User: The site on this Pseudoalteromonas DUF3019 domain-containing protein mixes exposed strand backbone, hydrophobic side chains and charges. How can an antibody Fv cover the greasy parts while satisfying the polar ones?

Target: MCFRLALALIGTTVFPSASLAQQTTPPTHALLATPNTCVALRQGRTCYSDIELQWQVANDAAYCIREQTKQQPLHCWQGQRQGYIIVDFASPKAVRFELFPRASGETIADTEVRVQWVYTNGQKKRRWRLF

Starting Fv: VH: QVQLVQSGAEVKKPGSSVKVSCKASGGSFSKRYVSWVRQAPGQGLEWMGRILPYLGLANYAQKFQGRVTITADKSTSTAYMELSSLRSEDTAVYYCARLKLRIDSGGSFYYLGVWGQGTAVTVSS VL: DIQMTQSPSSLSASVGDRVTITCRASQSIDNDLSWYQQKPGKAPKLLIYAASTLQSGVPSRFSGSGSGTDFTLTITSLQPEDFATYYCQQYYNEPWTFGQGTKVEIK

The predicted pose of the binder on its target:
Amino acid sequence: MCFRLALALIGTTVFPSASLAQQTTPPTHALLATPNTCVALRQGRTCYSDIELQWQVANDAAYCIREQTKQQPLHCWQGQRQGYIIVDFASPKAVRFELFPRASGETIADTEVRVQWVYTNGQKKRRWRLF
Amino acid sequence: QVQLVQSGAEVKKPGSSVKVSCKASGGSFSKRYVSWVRQAPGQGLEWMGRILPYLGLANYAQKFQGRVTITADKSTSTAYMELSSLRSEDTAVYYCARLKLRIDSGGSFYYLGVWGQGTAVTVSS
Amino acid sequence: DIQMTQSPSSLSASVGDRVTITCRASQSIDNDLSWYQQKPGKAPKLLIYAASTLQSGVPSRFSGSGSGTDFTLTITSLQPEDFATYYCQQYYNEPWTFGQGTKVEIK
């Protein structure tokens, strides 16, 4: 039916400035960590942060989020196309999170929380002072 | 920093219902799980279920399915547990606890990190 | 449901003693196990998660070990404040279940 194609074309008239996110189809699946960086005092130290994991999914199927190295998912849901959960991050190194449909188990989006240090090789980094 | 404050003790008759409240102060309420655990006098701990308030969706232990309802009110940062068709064996202290979803280099782990003070519920025969 | 069986149900020990409490799962739970301490009239307090990871602020005399089905909580030098009941808890599958508890009495 031609009418549904016409509605899609109208949507493109609203997106002159957003050449990437709006000119491409909106991401049907997304996982975002906020913050995506945890800052520790010294290299090798455990970094502690509350991390908000935000998801978007295309349909009302069942989905899960897992930490990359763990088989059991940390959060699963169904029928919610977007949402949030807070996790308590405590790692000396970067951690990757994966979004996957429960049915397939195949990763469809991911995000990483990185760990950075104020002091590397005994020298202080200036980045933490911008806060 | 996060505190959970529960409603006061209650005495109930068999066949009635009880609704226990759990008010959170500090931290984010809606984006973290709240669990309910009970403890009968002189007995161990029994997990009843949990809710993620942002979604309003609860999961229940099968033993309580059909008798327990766990809800949350985001505007007041309050979770609720309602247990119906009360029996004498439902006499217990009822705890709410905030589930911590810990992520470290070894993976993801759950634990009940912050507990309410408990609510004594007595079901008199 | 995964059943958690603690041993012993109670014990008496002297200050300075090494105390060992065991917890057995009815199926493998990898390392998805926590230990809690509960004193009379108080809510439980987390000691250990992930079988062996000590919670911040918990004295180093507490330690946990094990994986799969067999787990151990050890107190290497029992103190008067360690008089309490101890619970293991699995979080591998819902419903999350607790052991029946081990009461430690100081004598």

Model: Polar groups that give up water need new partners, while hydrophobic ones need a close fit. Every structure and outcome here is computed, and none is measured. HC and LC mark the binder's heavy and light chains, unmarked residues are the target's, and numbering is sequential along each chain.

User: In CDR-H3, HC Asp104 grazes Ala90, and HC Tyr110 rests on Leu74, hydrogen-bonding to its backbone. Do HC Asp104Ser and HC Tyr110Trp give the target a stronger partner than the parent sequence?

Model: No, an equivalent one is predicted, so the parent sequence stays. Both new residues only brush the target, and HC Tyr33 leaves Ile85. The lost hydrogen bond appears dispensable.

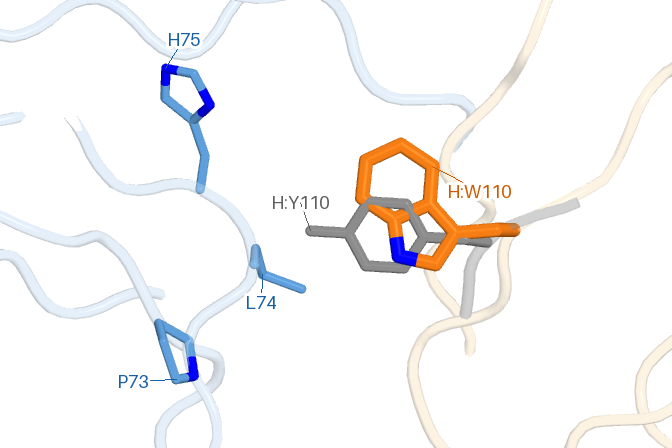
HC Tyr110Trp beside Leu74, with the old side chain gray, the new one orange and target residues blue. Throughout, dashed lines are the polar contacts of just the one model drawn; the text goes by what most predictions agree on, which may be fewer bonds.

User: HC Ser108 touches Leu74, and its backbone hydrogen-bonds to Lys70. What happens to affinity with HC Ser108Leu and HC Tyr110Asn?

Model: Predicted affinity holds steady, and neither is kept. The leucine meets Leu74 without the Lys70 bond, while the asparagine finds no lasting contact. This flank seems tolerant.

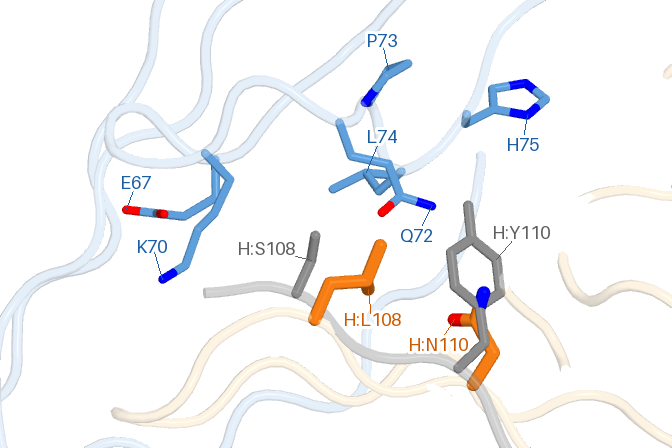
HC Ser108Leu and HC Tyr110Asn near Lys70 and Leu74.

User: HC Leu101 lies against Leu74 and Val87 and pairs backbones with Asp88; HC Gly107 skims Glu67 and Lys70. Do HC Leu101Arg and HC Gly107Gln tend to improve or spoil binding?

Model: They tend to spoil it in the prediction. No reliable pose emerges, but burying a charge among hydrophobic residues is plausibly costly.

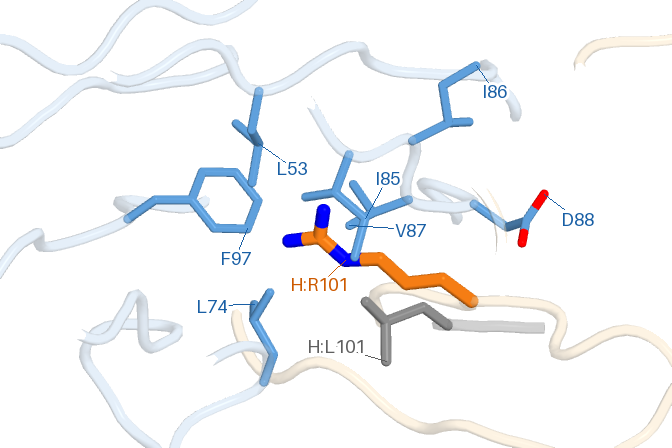
HC Leu101Arg overlaid on the parent pose, near Leu74, Val87 and Asp88.

User: HC Ile103 contacts Val87, Phe89, Val95 and Phe97, pairing backbones with Asp88 and Ala90. Is binding lower or higher after HC Ile103Val with HC Ser108Glu?

Model: Lower, as modelled. The contacts are uncertain, though the glutamate may be repelled by nearby Glu67.

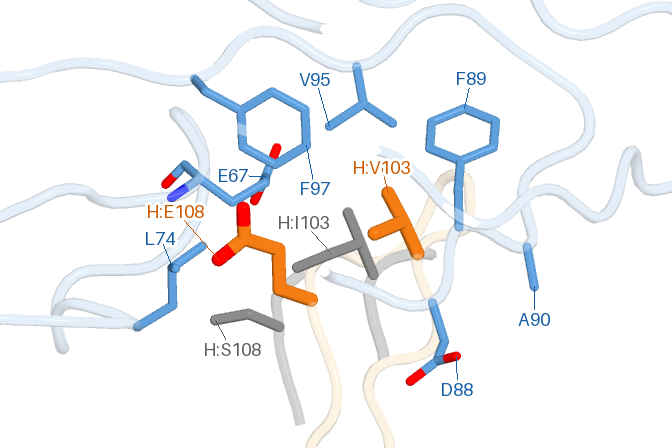
HC Ile103Val and HC Ser108Glu overlaid on the parent pose, near Glu67 and Phe97.

User: HC Tyr33, in CDR-H1, hydrogen-bonds to His75 and leans on Ile85. If the binder carried HC Tyr33His and HC Asp104Met, would binding get stronger?

Model: No, it is expected to weaken instead. The variant has no dependable placement; perhaps the shorter histidine cannot reach both of tyrosine's partners.

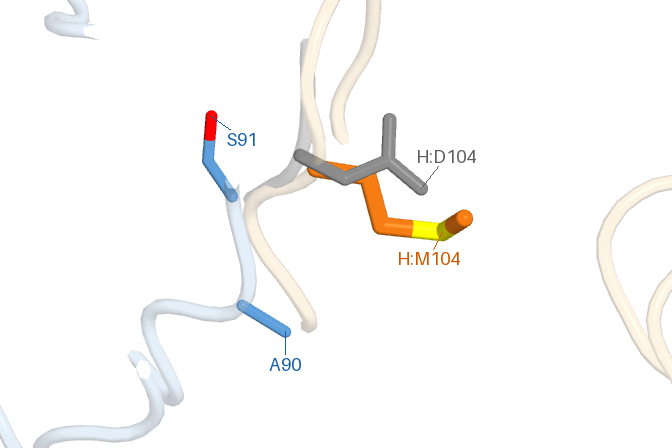
HC Asp104Met beside Ala90 and Ser91.

User: HC Leu55, in CDR-H2, sits against Trp55 and Gln80 of the target. Do HC Leu55Pro and HC Ser108Glu make a stronger partner?

Model: No, a far weaker one is predicted, with its pose unresolved. Proline may distort CDR-H2, adding to any repulsion of the glutamate.

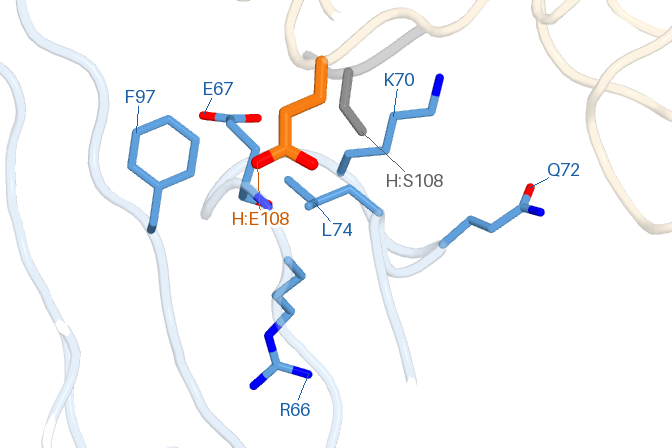
HC Ser108Glu overlaid on the parent pose, near Glu67, Lys70 and Leu74.

User: HC Lys31 forms a salt bridge with Glu52, lies along Tyr84 and pairs backbones with Ile86; LC Asn93 grazes Gln72. What happens to affinity with HC Lys31Leu and LC Asn93Thr?

Model: Computed affinity falls. The new contacts are unclear, but leucine cannot form that salt bridge, which is one likely cost.

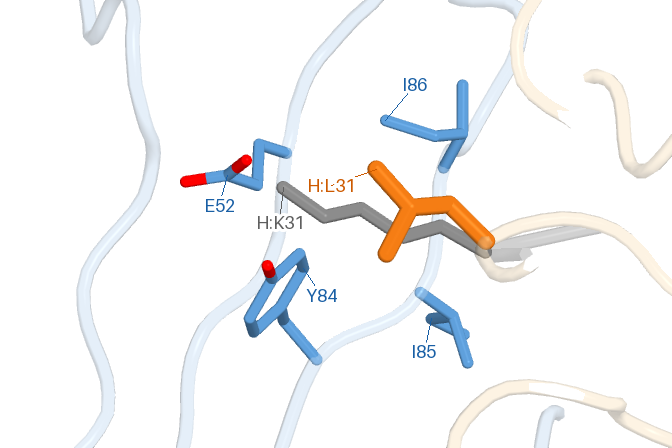
HC Lys31Leu beside Glu52, Tyr84 and Ile86.

User: HC Gly106 has no stable contact. Does HC Gly106Tyr, with HC Tyr33Leu beside His75, tend to improve or spoil binding?

Model: It tends to spoil predicted binding badly, leaving no trustworthy pose. Both variants lacking HC Tyr33 suffer, suggesting that its phenol ring matters, although neither isolates it.

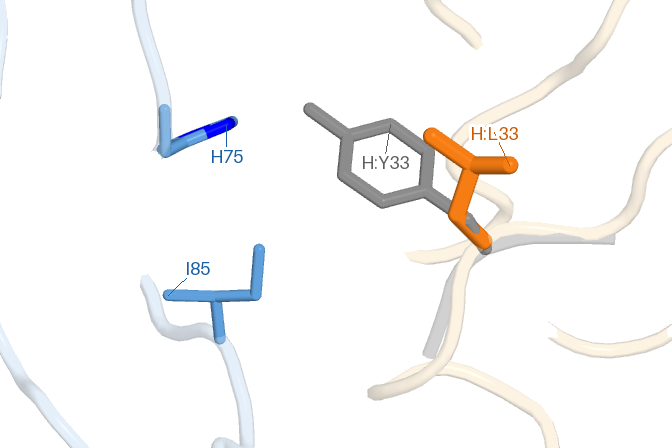
HC Tyr33Leu overlaid on the parent pose, near His75 and Ile85.

User: LC Tyr92, in CDR-L3, hydrogen-bonds through its backbone to Gln72. Is binding lower or higher after LC Tyr92His with HC Gly107Tyr?

Model: Lower, by prediction. With the geometry unsettled, contacts offer no explanation; the heavy-chain loop may need glycine's flexibility there.

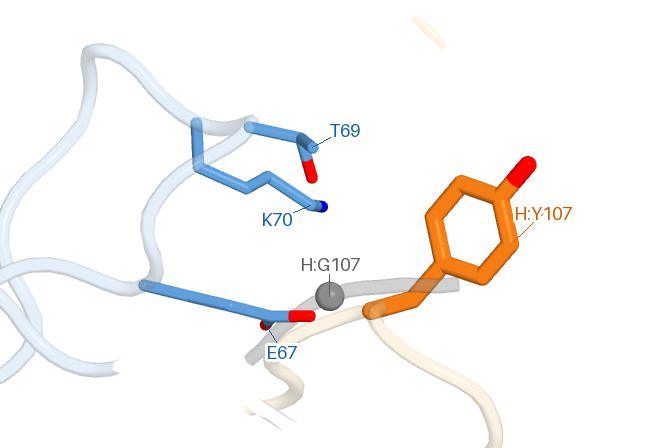
HC Gly107Tyr near Glu67, Thr69 and Lys70.

User: If the binder carried HC Leu101Tyr and HC Ser108Gln, replacing two residues that touch Leu74, would binding get stronger?

Model: No, it is expected to weaken greatly. No clear pose results, but an aromatic ring may be too bulky beside the paired backbones.

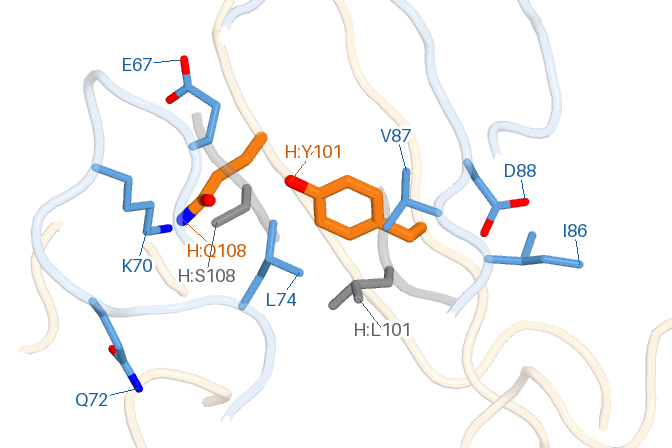
HC Leu101Tyr and HC Ser108Gln overlaid on the parent pose, near Leu74, Val87 and Asp88.

User: Do HC Leu55Asp and HC Ile103Val, changing residues that touch Gln80 and Phe97 respectively, make a stronger partner?

Model: Yes, a stronger one is predicted, and this variant becomes the parent sequence. The aspartate keeps Gln80 but loses Trp55. The valine retains Val87, Phe97 and both backbone pairings, giving up Phe89 and Val95, while HC Arg102 stops resting on Asp88. These losses do not explain the gain, though aspartate may suit a partly exposed spot. The valine also appeared in a losing variant, so its companion substitution seems to matter.

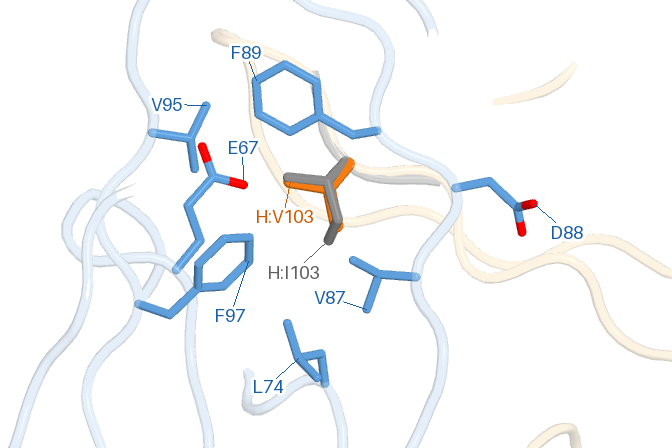
HC Ile103Val among Val87, Phe89, Val95 and Phe97.

User: HC Leu52 brushes His75 and Tyr84, and HC Lys100 rests against Asp88. What happens to affinity with HC Leu52Phe and HC Lys100Arg?

Model: Modelled affinity holds steady, so neither is kept. The phenylalanine meets His75 and Ile85, the arginine forms a salt bridge with Asp88, and HC Arg102 regains Asp88, while LC Tyr92 loses its packing against Gln72. Added contacts need not bring a net gain.

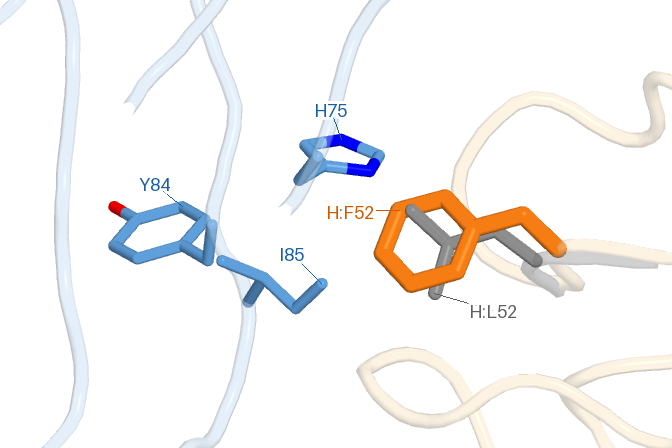
HC Leu52Phe beside His75, Tyr84 and Ile85.

User: HC Ser28 skims Ile86, and HC Leu101 now touches Ile85 as well as Leu74 and Val87. Do HC Ser28Arg and HC Leu101Tyr tend to improve or spoil binding?

Model: They tend to spoil it severely in the prediction, with no credible pose. This tyrosine has now accompanied two large losses, which strengthens the case for crowding.

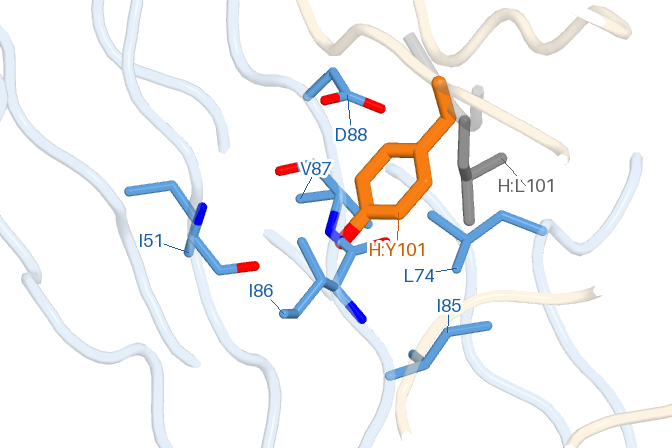
HC Leu101Tyr overlaid on the parent pose, near Leu74, Ile85 and Val87.

User: HC Phe109 only just reaches Lys70. Is binding lower or higher after HC Phe109Tyr with HC Leu101Ile?

Model: Higher, as computed, and both join the parent sequence. The isoleucine loses Leu74 but keeps Ile85, Val87 and the hydrogen bonds to Asp88; the tyrosine has no persistent contact. A beta-branched side chain may favor the strand shape needed for pairing, though either substitution could contribute.

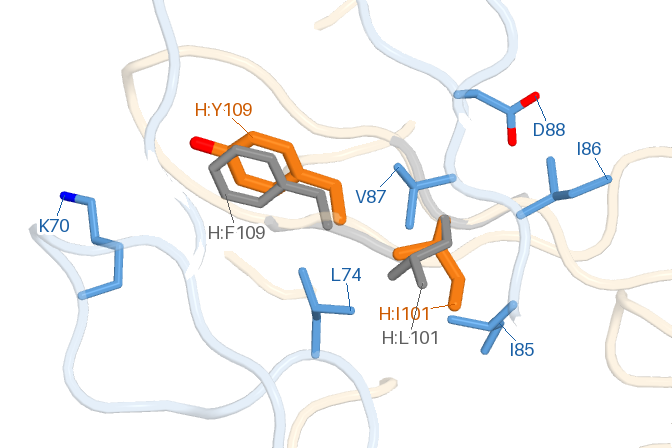
HC Leu101Ile and HC Phe109Tyr with Lys70, Ile85, Val87 and Asp88.

User: The backbone of HC Gly106 now hydrogen-bonds to Lys70, while LC Pro95 has no steady partner. If the binder carried HC Gly106Ser and LC Pro95Ser, would binding get stronger?

Model: Yes, it is expected to strengthen, and both are kept. The backbone of HC Ser106 bonds to Thr69 instead. LC Ser95 makes no lasting contact, but its neighbor LC Glu94 gains a salt bridge with the target's Arg102. Removing proline may free CDR-L3 to reach it.

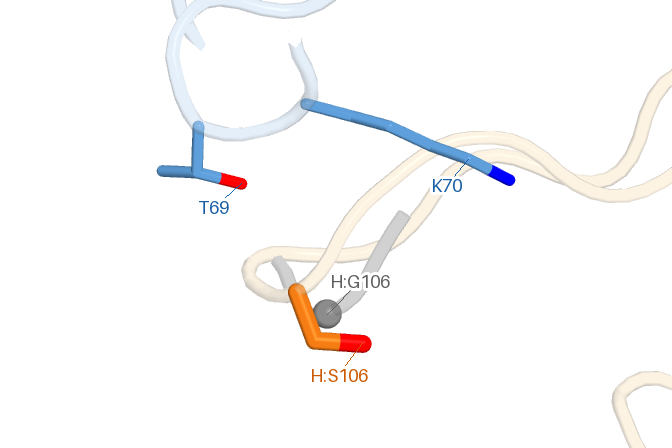
HC Gly106Ser beside Thr69 and Lys70.

User: Which design is best overall?

Model: The one carrying HC Leu55Asp, HC Leu101Ile, HC Ile103Val, HC Gly106Ser, HC Phe109Tyr and LC Pro95Ser. It is predicted to bind far better than the start, with a confidently modelled interface.

Final Fv: VH: QVQLVQSGAEVKKPGSSVKVSCKASGGSFSKRYVSWVRQAPGQGLEWMGRILPYDGLANYAQKFQGRVTITADKSTSTAYMELSSLRSEDTAVYYCARLKIRVDSSGSYYYLGVWGQGTAVTVSS VL: DIQMTQSPSSLSASVGDRVTITCRASQSIDNDLSWYQQKPGKAPKLLIYAASTLQSGVPSRFSGSGSGTDFTLTITSLQPEDFATYYCQQYYNESWTFGQGTKVEIK

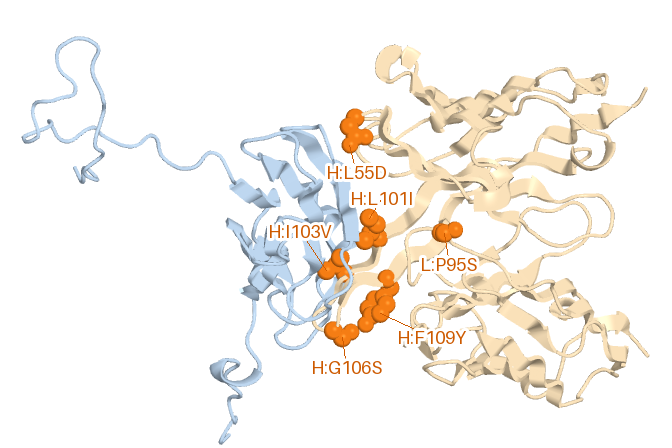
The final complex, with the target pale blue, the binder pale orange and changed side chains as orange spheres.

User: What does this target want from a binder?

Model: The predictions favor backbone pairing with Asp88 and Ala90, with branched aliphatic residues at HC 101 and HC 103 covering Ile85, Val87 and Phe97. Around that core they favor complementary charges: HC Lys31, HC Arg32 and HC Lys100 facing Glu52, Asp50 and Asp88, and LC Asp32 and LC Glu94 facing the target's Lys70 and Arg102. Tyrosines suit HC 33, beside His75, and HC 54, against Tyr84.

Because substitutions came in pairs, individual blame is inferred. Still, the predictions argue against tyrosine or arginine at HC 101, glutamate at HC 108, proline at HC 55, large residues at HC 107, and giving up HC Lys31 or HC Tyr33.